# Nanobody substitutions against a Methanosarcina DUF2383 domain-containing protein

Target, the DUF2383 domain-containing protein: MTEDMDRIALEGQIKNIQTLIELDEEDIKGYTEDLATQNITEGPHYDETMEIIREKKIHLGELYKKLEILKDETLSSKERILRSLRVC

Starting nanobody, numbered sequentially along the chain: QVQLQESGGGLVQAGGSLRLSCAASGRIYKINIMGWFRQAPGKEREFVAAIYSVVGITNYADSVKGRFTISRDNAKNTVYLQMNSLKPEDTAVYYCAAEITDPSYFLYPYWGQGTQVTVSS

Modelled complex:
């Protein structure tokens, strides 16, 4: 019973992280395309947009680290969840 | 942007009970996980209990199963730890921890400052 609940929680975590990865990837693509289609290469708008992209890329990297831990079949479901909480 | 505030710690005799609370406030879109860790003097911080908000499933360290119960009030973004049948080895600083998504969909961990629980024999 406890093992089944840990597995359900693990599957929920994986789905949540995958959804957030997709959102970050779509945001980065959208911001990048906005700059390109408007030929924005410098200035306050460019700087602000590039900072958002940078923050999203850092977050995306952290999400992939969490996902790697959550999918590590050498760990129990409980250990995968607990270790993923330590990725910052 | 997000703060966790613990309360409910204190001094209690062995066999007694305490109820800890942890309230999350700030720029919150969704709380993914909330839980409790503890650290006794000279020891590493260890997991106590967590509740996974997406599925509502609870999880406990073996050392506290049957004695501790975690619960939540989603309307208040608050998690509770009911600690029964307390033992001197439960003496520790108890830390609230949470994984929270902000309105821009950034998922970050947050930690409280900790609350002391002392169980005398």
């Amino acid at each position: 019973m406890t093992e089944d609940m840990d597995r359900i929680a693990l599957e929920g975590q994986i789905k949540n992280i995958q959804t957030l990865i997709e959102l970050d990837e779509e945001d980065i693509k959208g911001y990048t395309e906005d700059l390109a289609t408007q030929n924005i290469t410098e200035g306050p708008h460019y700087d602000e947009t590039m900072e958002i992209i940078r923050e999203k890329k850092i977050h995306l990297g952290e999400l992939y680290k969490k996902l790697e831990i959550l999918k590590d079949e050498t760990l129990s479901s409980k250990e995968r969840i607990l270790r993923s909480l330590r990725v910052c | 942007q997000v703060q966790l505030q613990e309360s409910g710690g204190g001094l209690v005799q062995a066999g007694g009970s305490l109820r800890l609370s942890c309230a999350a406030s700030g720029r919150i879109y969704k709380i993914n996980i909330m839980g409790w860790f503890r650290q006794a003097p000279g020891k590493e911080r260890e997991f106590v209990a967590a509740i996974y908000s997406v599925v509502g499933i609870t999880n406990y360290a073996d050392s506290v199963k049957g004695r501790f119960t975690i619960s939540r009030d989603n309307a208040k973004n608050t998690v509770y730890l009911q600690m029964n049948s307390l033992k001197p080895e439960d003496t520790a600083v108890y830390y609230c921890a949470a994984e929270i998504t902000d309105p821009s969909y950034f998922l970050y961990p947050y930690w409280g400052q900790g609350t002391q629980v002392t169980v005398s024999s």

All structures and effects described here are computed, not measured by experiment.

## Step 1: N32A + E99R + Y108H

The binder's Asn32 hydrogen-bonds to target Gln13, Glu99 forms a salt bridge with target Lys66 and contacts Leu85, and Tyr108 rests against target His59. Introduced into this binder, the set is a large predicted setback for binding. No reliable complex emerges. Placing arginine opposite Lys66 may turn attraction into repulsion, though that change is not isolated.

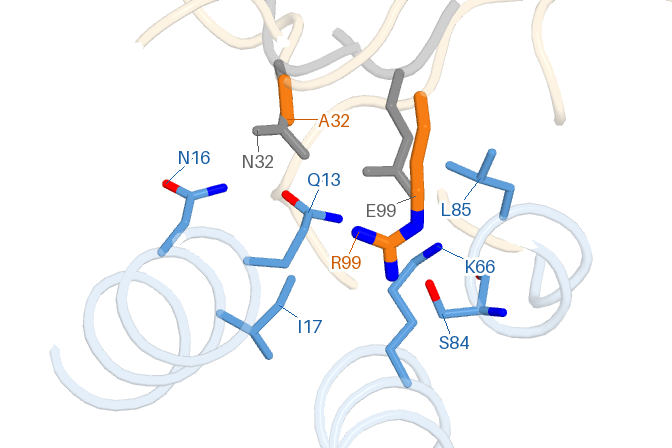
E99R and N32A, overlaid on the earlier pose near target Gln13 and Lys66, with old side chains gray, new ones orange and target residues blue. The close-ups each come from a single predicted structure, whose polar contacts are dashed; the text goes by what most predictions agree on, which may be fewer bonds.

## Step 2: Y52L + Y105H + P109V

In the binder, Tyr52 contacts target Ala9 and Ile81, Tyr105 meets target Leu23, and Pro109 meets target Cys88. If these substitutions were made, binding would probably be improved, and the variant becomes the incumbent.

Leu52 keeps Ala9, His105 keeps Leu23, and Val109 moves to Leu85. Binder Leu107 gains target Leu63 and binder Lys30 bonds to target Asn16, while Asn32 loses its bond. Better hydrophobic seating of CDR3 may explain the gain, but the substitutions share the credit.

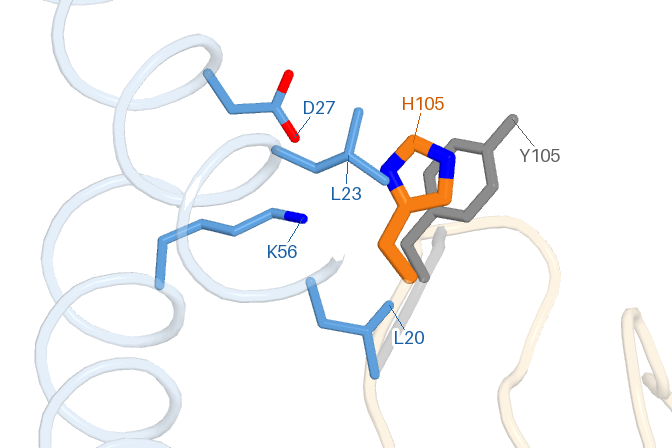
Y105H beside target Leu20, Leu23, Asp27 and Lys56.

## Step 3: N32L + I57M + V109E

Binder Asn32 now only grazes target Gln13 and Asn16, Ile57 covers target Met5, Ile8 and Ala9, and Val109 contacts target Leu85. The predicted effect on affinity is strongly detrimental. The model cannot place the binder with confidence. A charge beside Leu85 is one plausible cost.

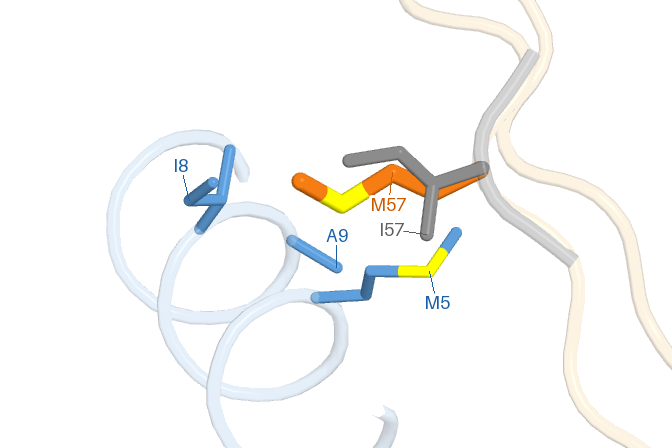
I57M, overlaid on the earlier pose beside target Met5, Ile8 and Ala9.

## Step 4: K30G + E99Y + V109S

Binder Lys30 bonds to target Asn16. Glu99 bonds to target Gln13, pairs with Lys66 and shares Leu85 with binder Val109. Together, the substitutions are a major setback for predicted binding. The binding mode becomes uncertain, perhaps because the side chains supplying both polar and hydrophobic contacts go at once.

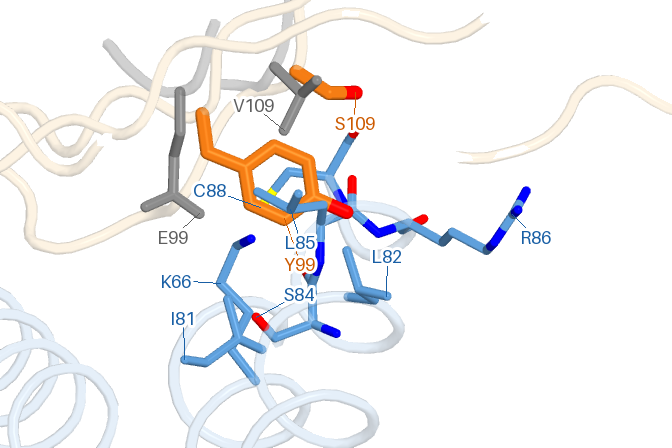
E99Y and V109S, overlaid on the earlier pose near target Lys66 and Leu85.

## Step 5: I33Y + I57S + F106Q

Binder Ile33 lies against target Gln13 and Leu85, Ile57 against target Met5, Ile8 and Ala9, and Phe106 against target Glu55, Lys56 and His59. With these changes, binding would probably be severely compromised. No dependable pose results. Each CDR trades a nonpolar side chain for a more polar one, which likely weakens packing.

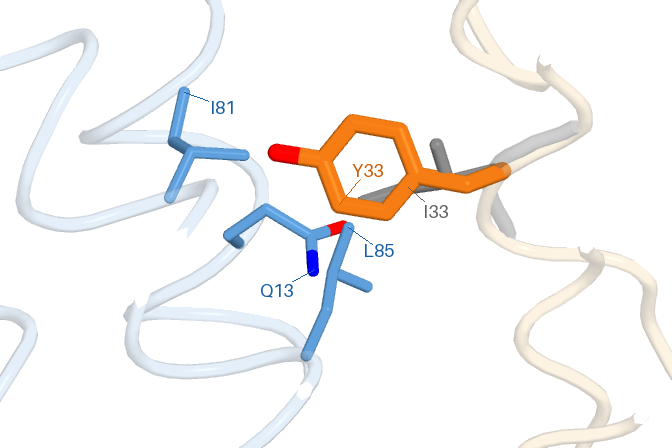
I33Y, overlaid on the earlier pose near target Gln13, Ile81 and Leu85.

## Step 6: L52R + N59S + L107V

Binder Leu52 contacts target Ala9, and Asn59 brushes target Asp6. Binder Leu107 sits among target Leu20, Leu63 and Lys66, with a backbone hydrogen bond to His59. The expected effect on affinity is very detrimental. The complex is not reliably modelled. Valine may be too short for the Leu107 site, and arginine may suit Ala9 poorly.

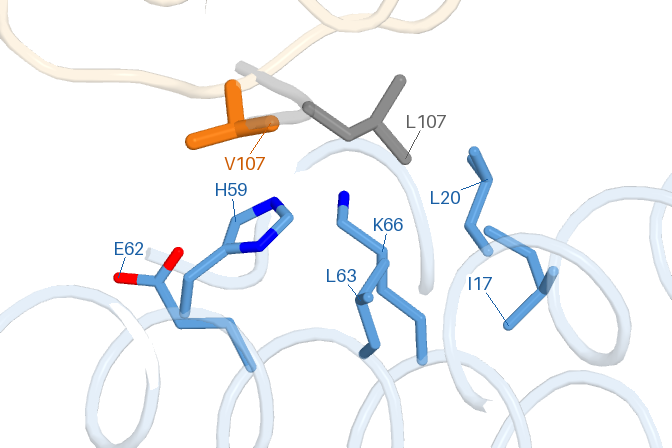
L107V among target Leu20, His59, Leu63 and Lys66.

## Step 7: N59H + F106Q + L107Y

Binder Asn59 lies at the edge of target Asp6, while Phe106 and Leu107 both engage target His59 and nearby helical residues. In this binder, the trio is a large computed setback. Its placement is uncertain. Changing adjacent hydrophobic residues together could unseat CDR3.

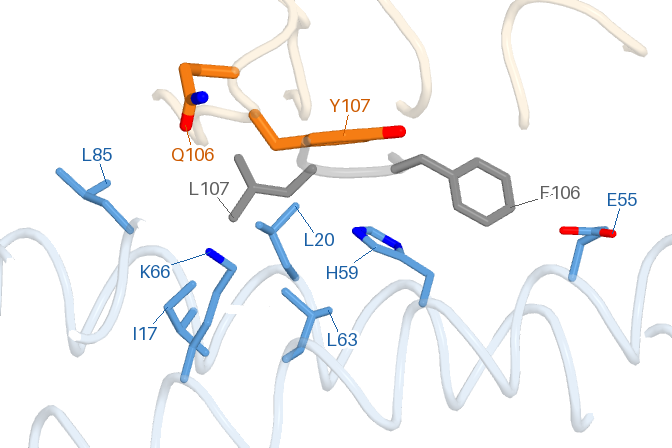
L107Y and F106Q near target Leu20, Glu55, His59 and Leu63.

## Step 8: L52M + I57L + L107F

Binder Leu52 and Ile57 share target Ala9, and Leu107 reaches target Leu20 and Leu63. If all three were replaced this way, binding would probably be badly compromised. No trustworthy pose is found. All the replacements are hydrophobic, which suggests that shape also matters at one or more of these sites.

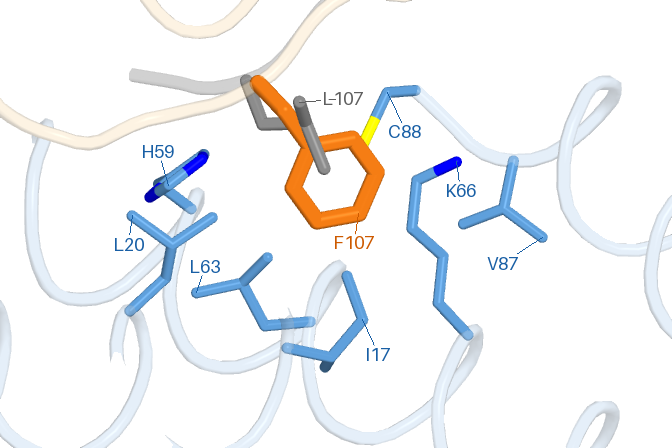
L107F, overlaid on the earlier pose among target Leu20, His59, Leu63 and Lys66.

## Step 9: K30S + I100V

Binder Lys30 hydrogen-bonds to target Asn16, while Ile100 makes no consistent target contact. The predicted effect on affinity is detrimental. Neither new residue holds a contact, although binder Asn59 gains target Lys78. The lost hydrogen bond may be responsible, or Val100 may support the loop less well.

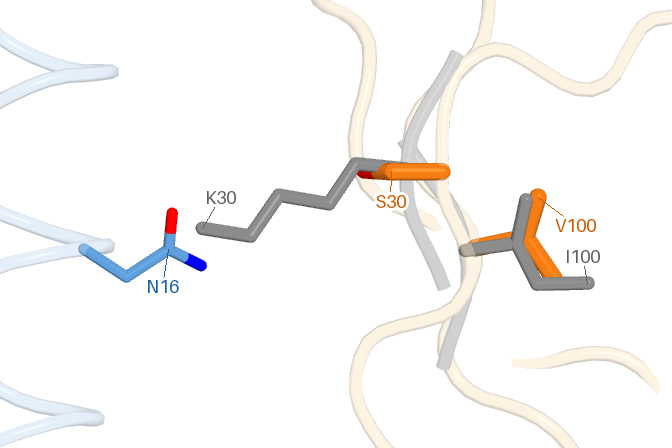
K30S and I100V, shown with target Asn16.

## Step 10: H105W + Y108N

Binder His105 contacts target Leu23, and Tyr108 skims target Glu62 and Cys88. Introduced here, the pair is a severe setback for predicted binding. The model settles on no reliable arrangement. Tryptophan may be too bulky beside Leu23, though Asn108 could also disturb the loop.

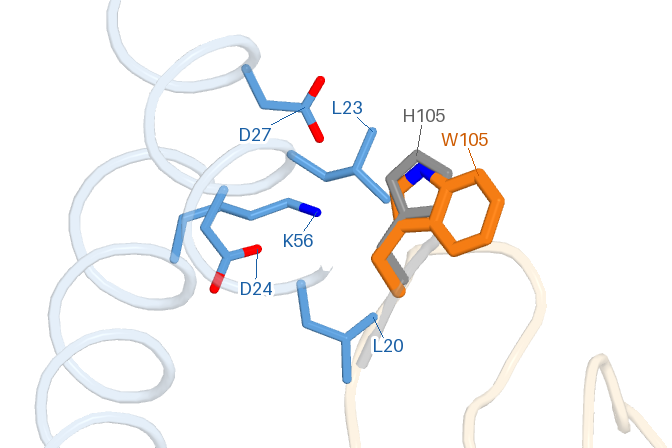
H105W near target Leu23, Asp24, Asp27 and Lys56.

## Step 11: V55T + Y108R

Binder Val55 has no lasting target contact, and Tyr108 only skims target Glu62 and Cys88. If this pair were introduced, binding would probably be improved, and both substitutions pass into the new incumbent.

Thr55 stays clear of the target, Arg108 lightly touches Glu62, and binder Asn59 gains target Lys78. A positive charge near Glu62 and a more polar residue at 55 may both help. No salt bridge appears at 108, however, and the contacts explain little of the gain.

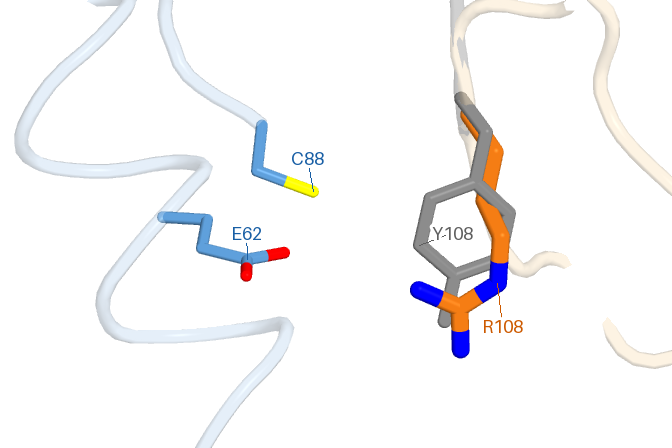
Y108R near target Glu62 and Cys88.

## Step 12: I33Y + S104R + H105F

Binder Ile33 contacts target Gln13 and Leu85, the Ser104 backbone bonds to target Lys56, and His105 meets target Leu23. The computed effect on affinity is strongly detrimental. No credible pose remains. Arginine may be repelled by Lys56, and Tyr33, also present in step 5, may crowd its site.

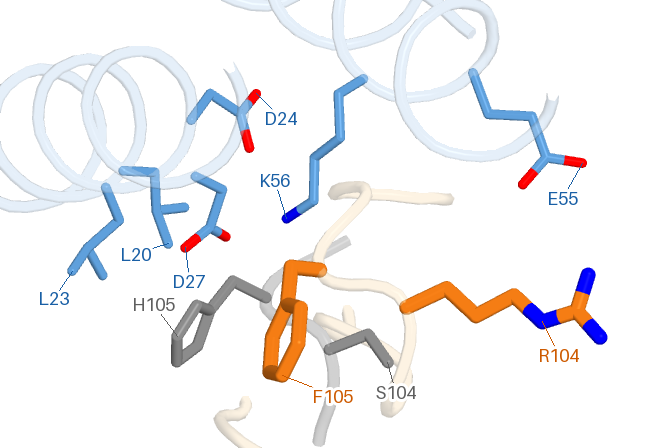
H105F and S104R, overlaid on the earlier pose near target Leu23 and Lys56.

## Step 13: K30R + F106M + V109P

Binder Lys30 now only grazes target Asn16, Phe106 spans target Glu55, Lys56 and His59, and Val109 contacts target Leu85. In the incumbent, these substitutions are a predicted setback.

Arg30 bonds to Asn16, and binder Asn32 regains its bond to target Gln13. Met106 keeps only His59, Pro109 returns to target Cys88, and binder Leu107 loses target Leu63. The lost packing apparently outweighs the added hydrogen bonds.

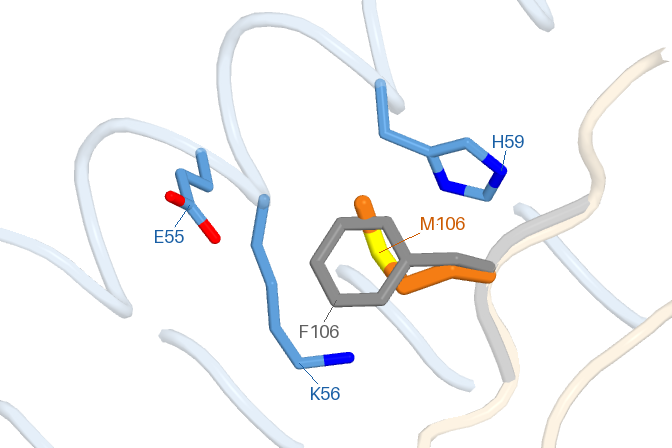
F106M beside target Glu55, Lys56 and His59.

## Step 14: N32Q + L52E + L107Y

Binder Asn32 brushes target Gln13 and Asn16, Leu52 contacts target Ala9 and Gln13, and Leu107 sits against target Leu20, Leu63 and Lys66. Were these changes made, binding would probably be heavily compromised. The pose is unreliable. A charge against Ala9 and a bulky ring at 107 are both plausible causes.

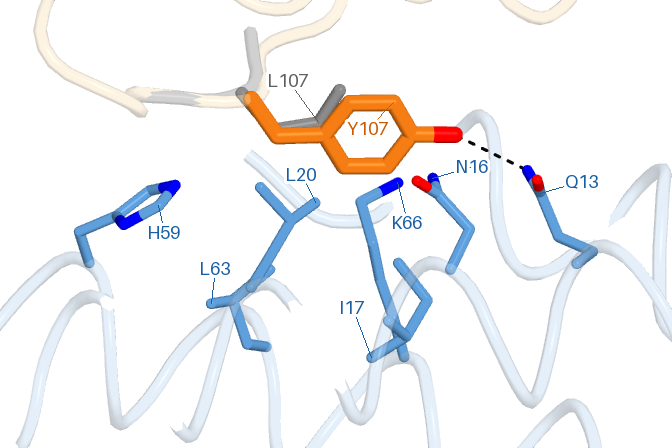
L107Y among target Leu20, His59, Leu63 and Lys66.

## Step 15: L52Y + F106Y + R108Y

Binder Leu52 meets target Ala9 and Gln13, Phe106 covers target Glu55, Lys56 and His59, and Arg108 just reaches target Glu62. The expected effect on affinity is highly detrimental.

Tyr52 contacts Ala9 and target Ile81, Tyr106 keeps the same partners, and Tyr108 makes no stable contact. Binder Ile33 loses Gln13. Two substitutions undo parts of earlier gains, but the contacts do not account for so large a drop.

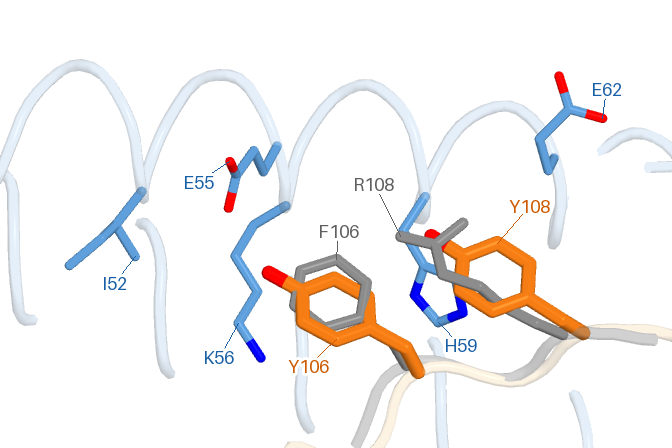
F106Y and R108Y near target Glu55, Lys56, His59 and Glu62.

## Step 16: T55N + T101I + R108K

Binder Thr55 makes no steady contact, Thr101 grazes target Leu20, and Arg108 grazes target Glu62. Introduced into this binder, the set is predicted to be about neutral, so the incumbent stays.

Ile101 settles against Leu20, Asn55 brushes target Ile8, and Lys108 brushes target Cys88. Binder Val54 gains target Ile8 and Gly12, and binder Asn32 bonds to target Gln13. Why these extra contacts bring no gain is unclear.

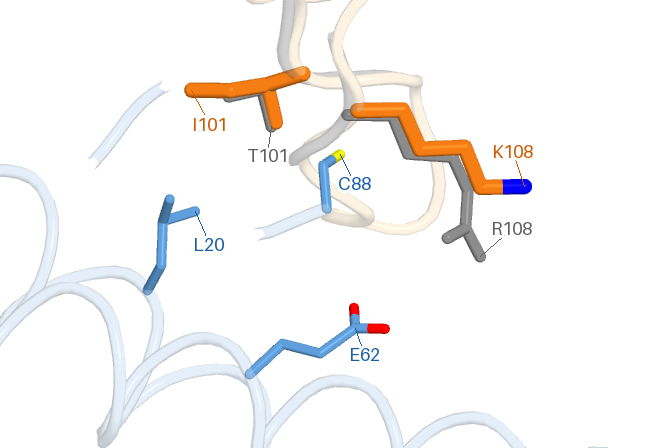
T101I and R108K near target Leu20, Glu62 and Cys88.

## Step 17: N59Q + F106T

Binder Asn59 lies against target Lys78, and Phe106 against target Glu55, Lys56 and His59. If both substitutions were made, binding would probably be compromised.

Gln59 hydrogen-bonds to target Asp6, and binder Arg108 forms a salt bridge with target Glu62, but Thr106 retains only His59. As in step 13, new polar contacts seem unable to make up for the missing ring.

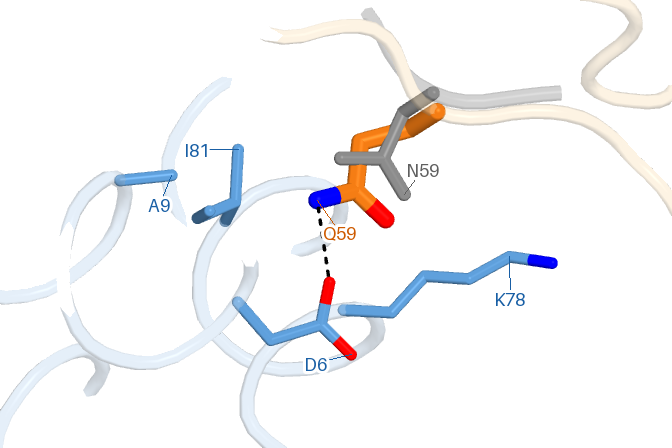
N59Q near target Asp6, Ala9, Lys78 and Ile81.

## Step 18: I33N + T55S + I57T

Binder Ile33 contacts target Gln13 and Leu85, Thr55 has no regular partner, and Ile57 covers target Met5, Ile8 and Ala9. The predicted effect on affinity is strongly detrimental.

Asn33 keeps only Leu85, while Ser55 and Thr57 merely graze the target around Ala9. Binder Asn59 gains target Leu82, but binder Tyr60 loses its backbone bond to target Lys78. The polar replacements likely give up too much of the isoleucines' packing.

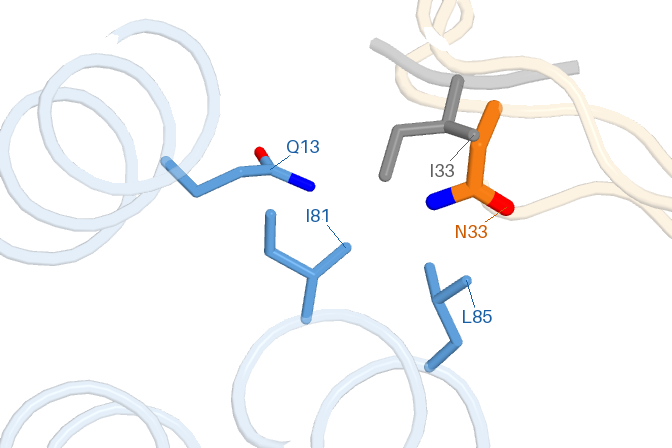
I33N near target Gln13, Ile81 and Leu85.

## Step 19: L52F + F106L

Binder Leu52 contacts target Ala9 and Gln13, and Phe106 contacts target Glu55, Lys56 and His59. Introduced into the incumbent, this exchange is a predicted setback.

Phe52 trades Gln13 for target Ile81, Leu106 loses Lys56, and binder Ile33 loses Gln13. Binder Asn59 bonds to target Asp6 and binder Arg108 pairs with Glu55, yet reduced packing again appears to dominate.

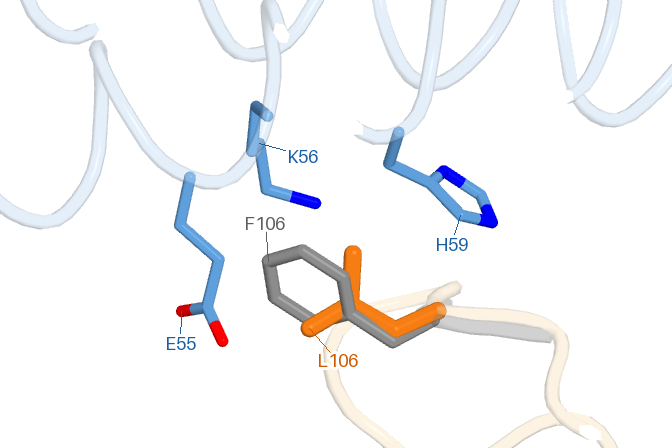
F106L beside target Glu55, Lys56 and His59.

## The resulting design

The best design carries Y52L + Y105H + P109V from step 2 and V55T + Y108R from step 11. It is predicted to bind far better than the start, with moderate confidence in the modelled interface.

Final sequence: QVQLQESGGGLVQAGGSLRLSCAASGRIYKINIMGWFRQAPGKEREFVAAILSVTGITNYADSVKGRFTISRDNAKNTVYLQMNSLKPEDTAVYYCAAEITDPSHFLRVYWGQGTQVTVSS

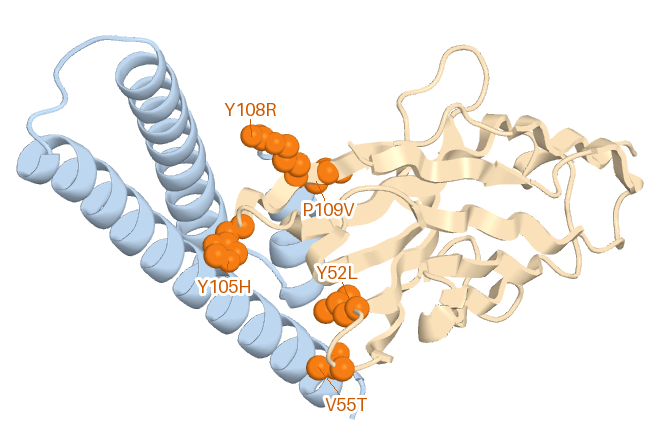
The final complex, with the target pale blue, the binder pale orange and side chains that differ from the start as orange spheres.

## What the predictions favor

The predictions favor closely fitted nonpolar side chains against the target's helices, though no substitution is tested alone. In CDR3, that means leucine at 107 for target Leu20, Leu63 and Lys66, phenylalanine at 106 across Glu55, Lys56 and His59, and valine at 109 against Leu85. Every variant replacing binder Phe106 or Leu107 fares worse. Histidine at 105 suits target Leu23, and binder Glu99 supplies an acidic partner for target Lys66.

Elsewhere, the models favor isoleucine at 33 against target Gln13 and Leu85, isoleucine at 57 over Met5, Ile8 and Ala9, and leucine at 52 beside Ala9. Binder Phe47 contacts target Leu82, and backbone bonds from binder Tyr60, Ser104 and Leu107 hold target Lys78, Lys56 and His59, respectively. At the periphery, a small polar residue at 55 and a basic one at 108 are accommodated.

The predictions argue against charged or aromatic residues at 52, polar replacements for the two isoleucines, resizing Leu107, removing the acid at 99, and giving up packing in exchange for extra hydrogen bonds or salt bridges.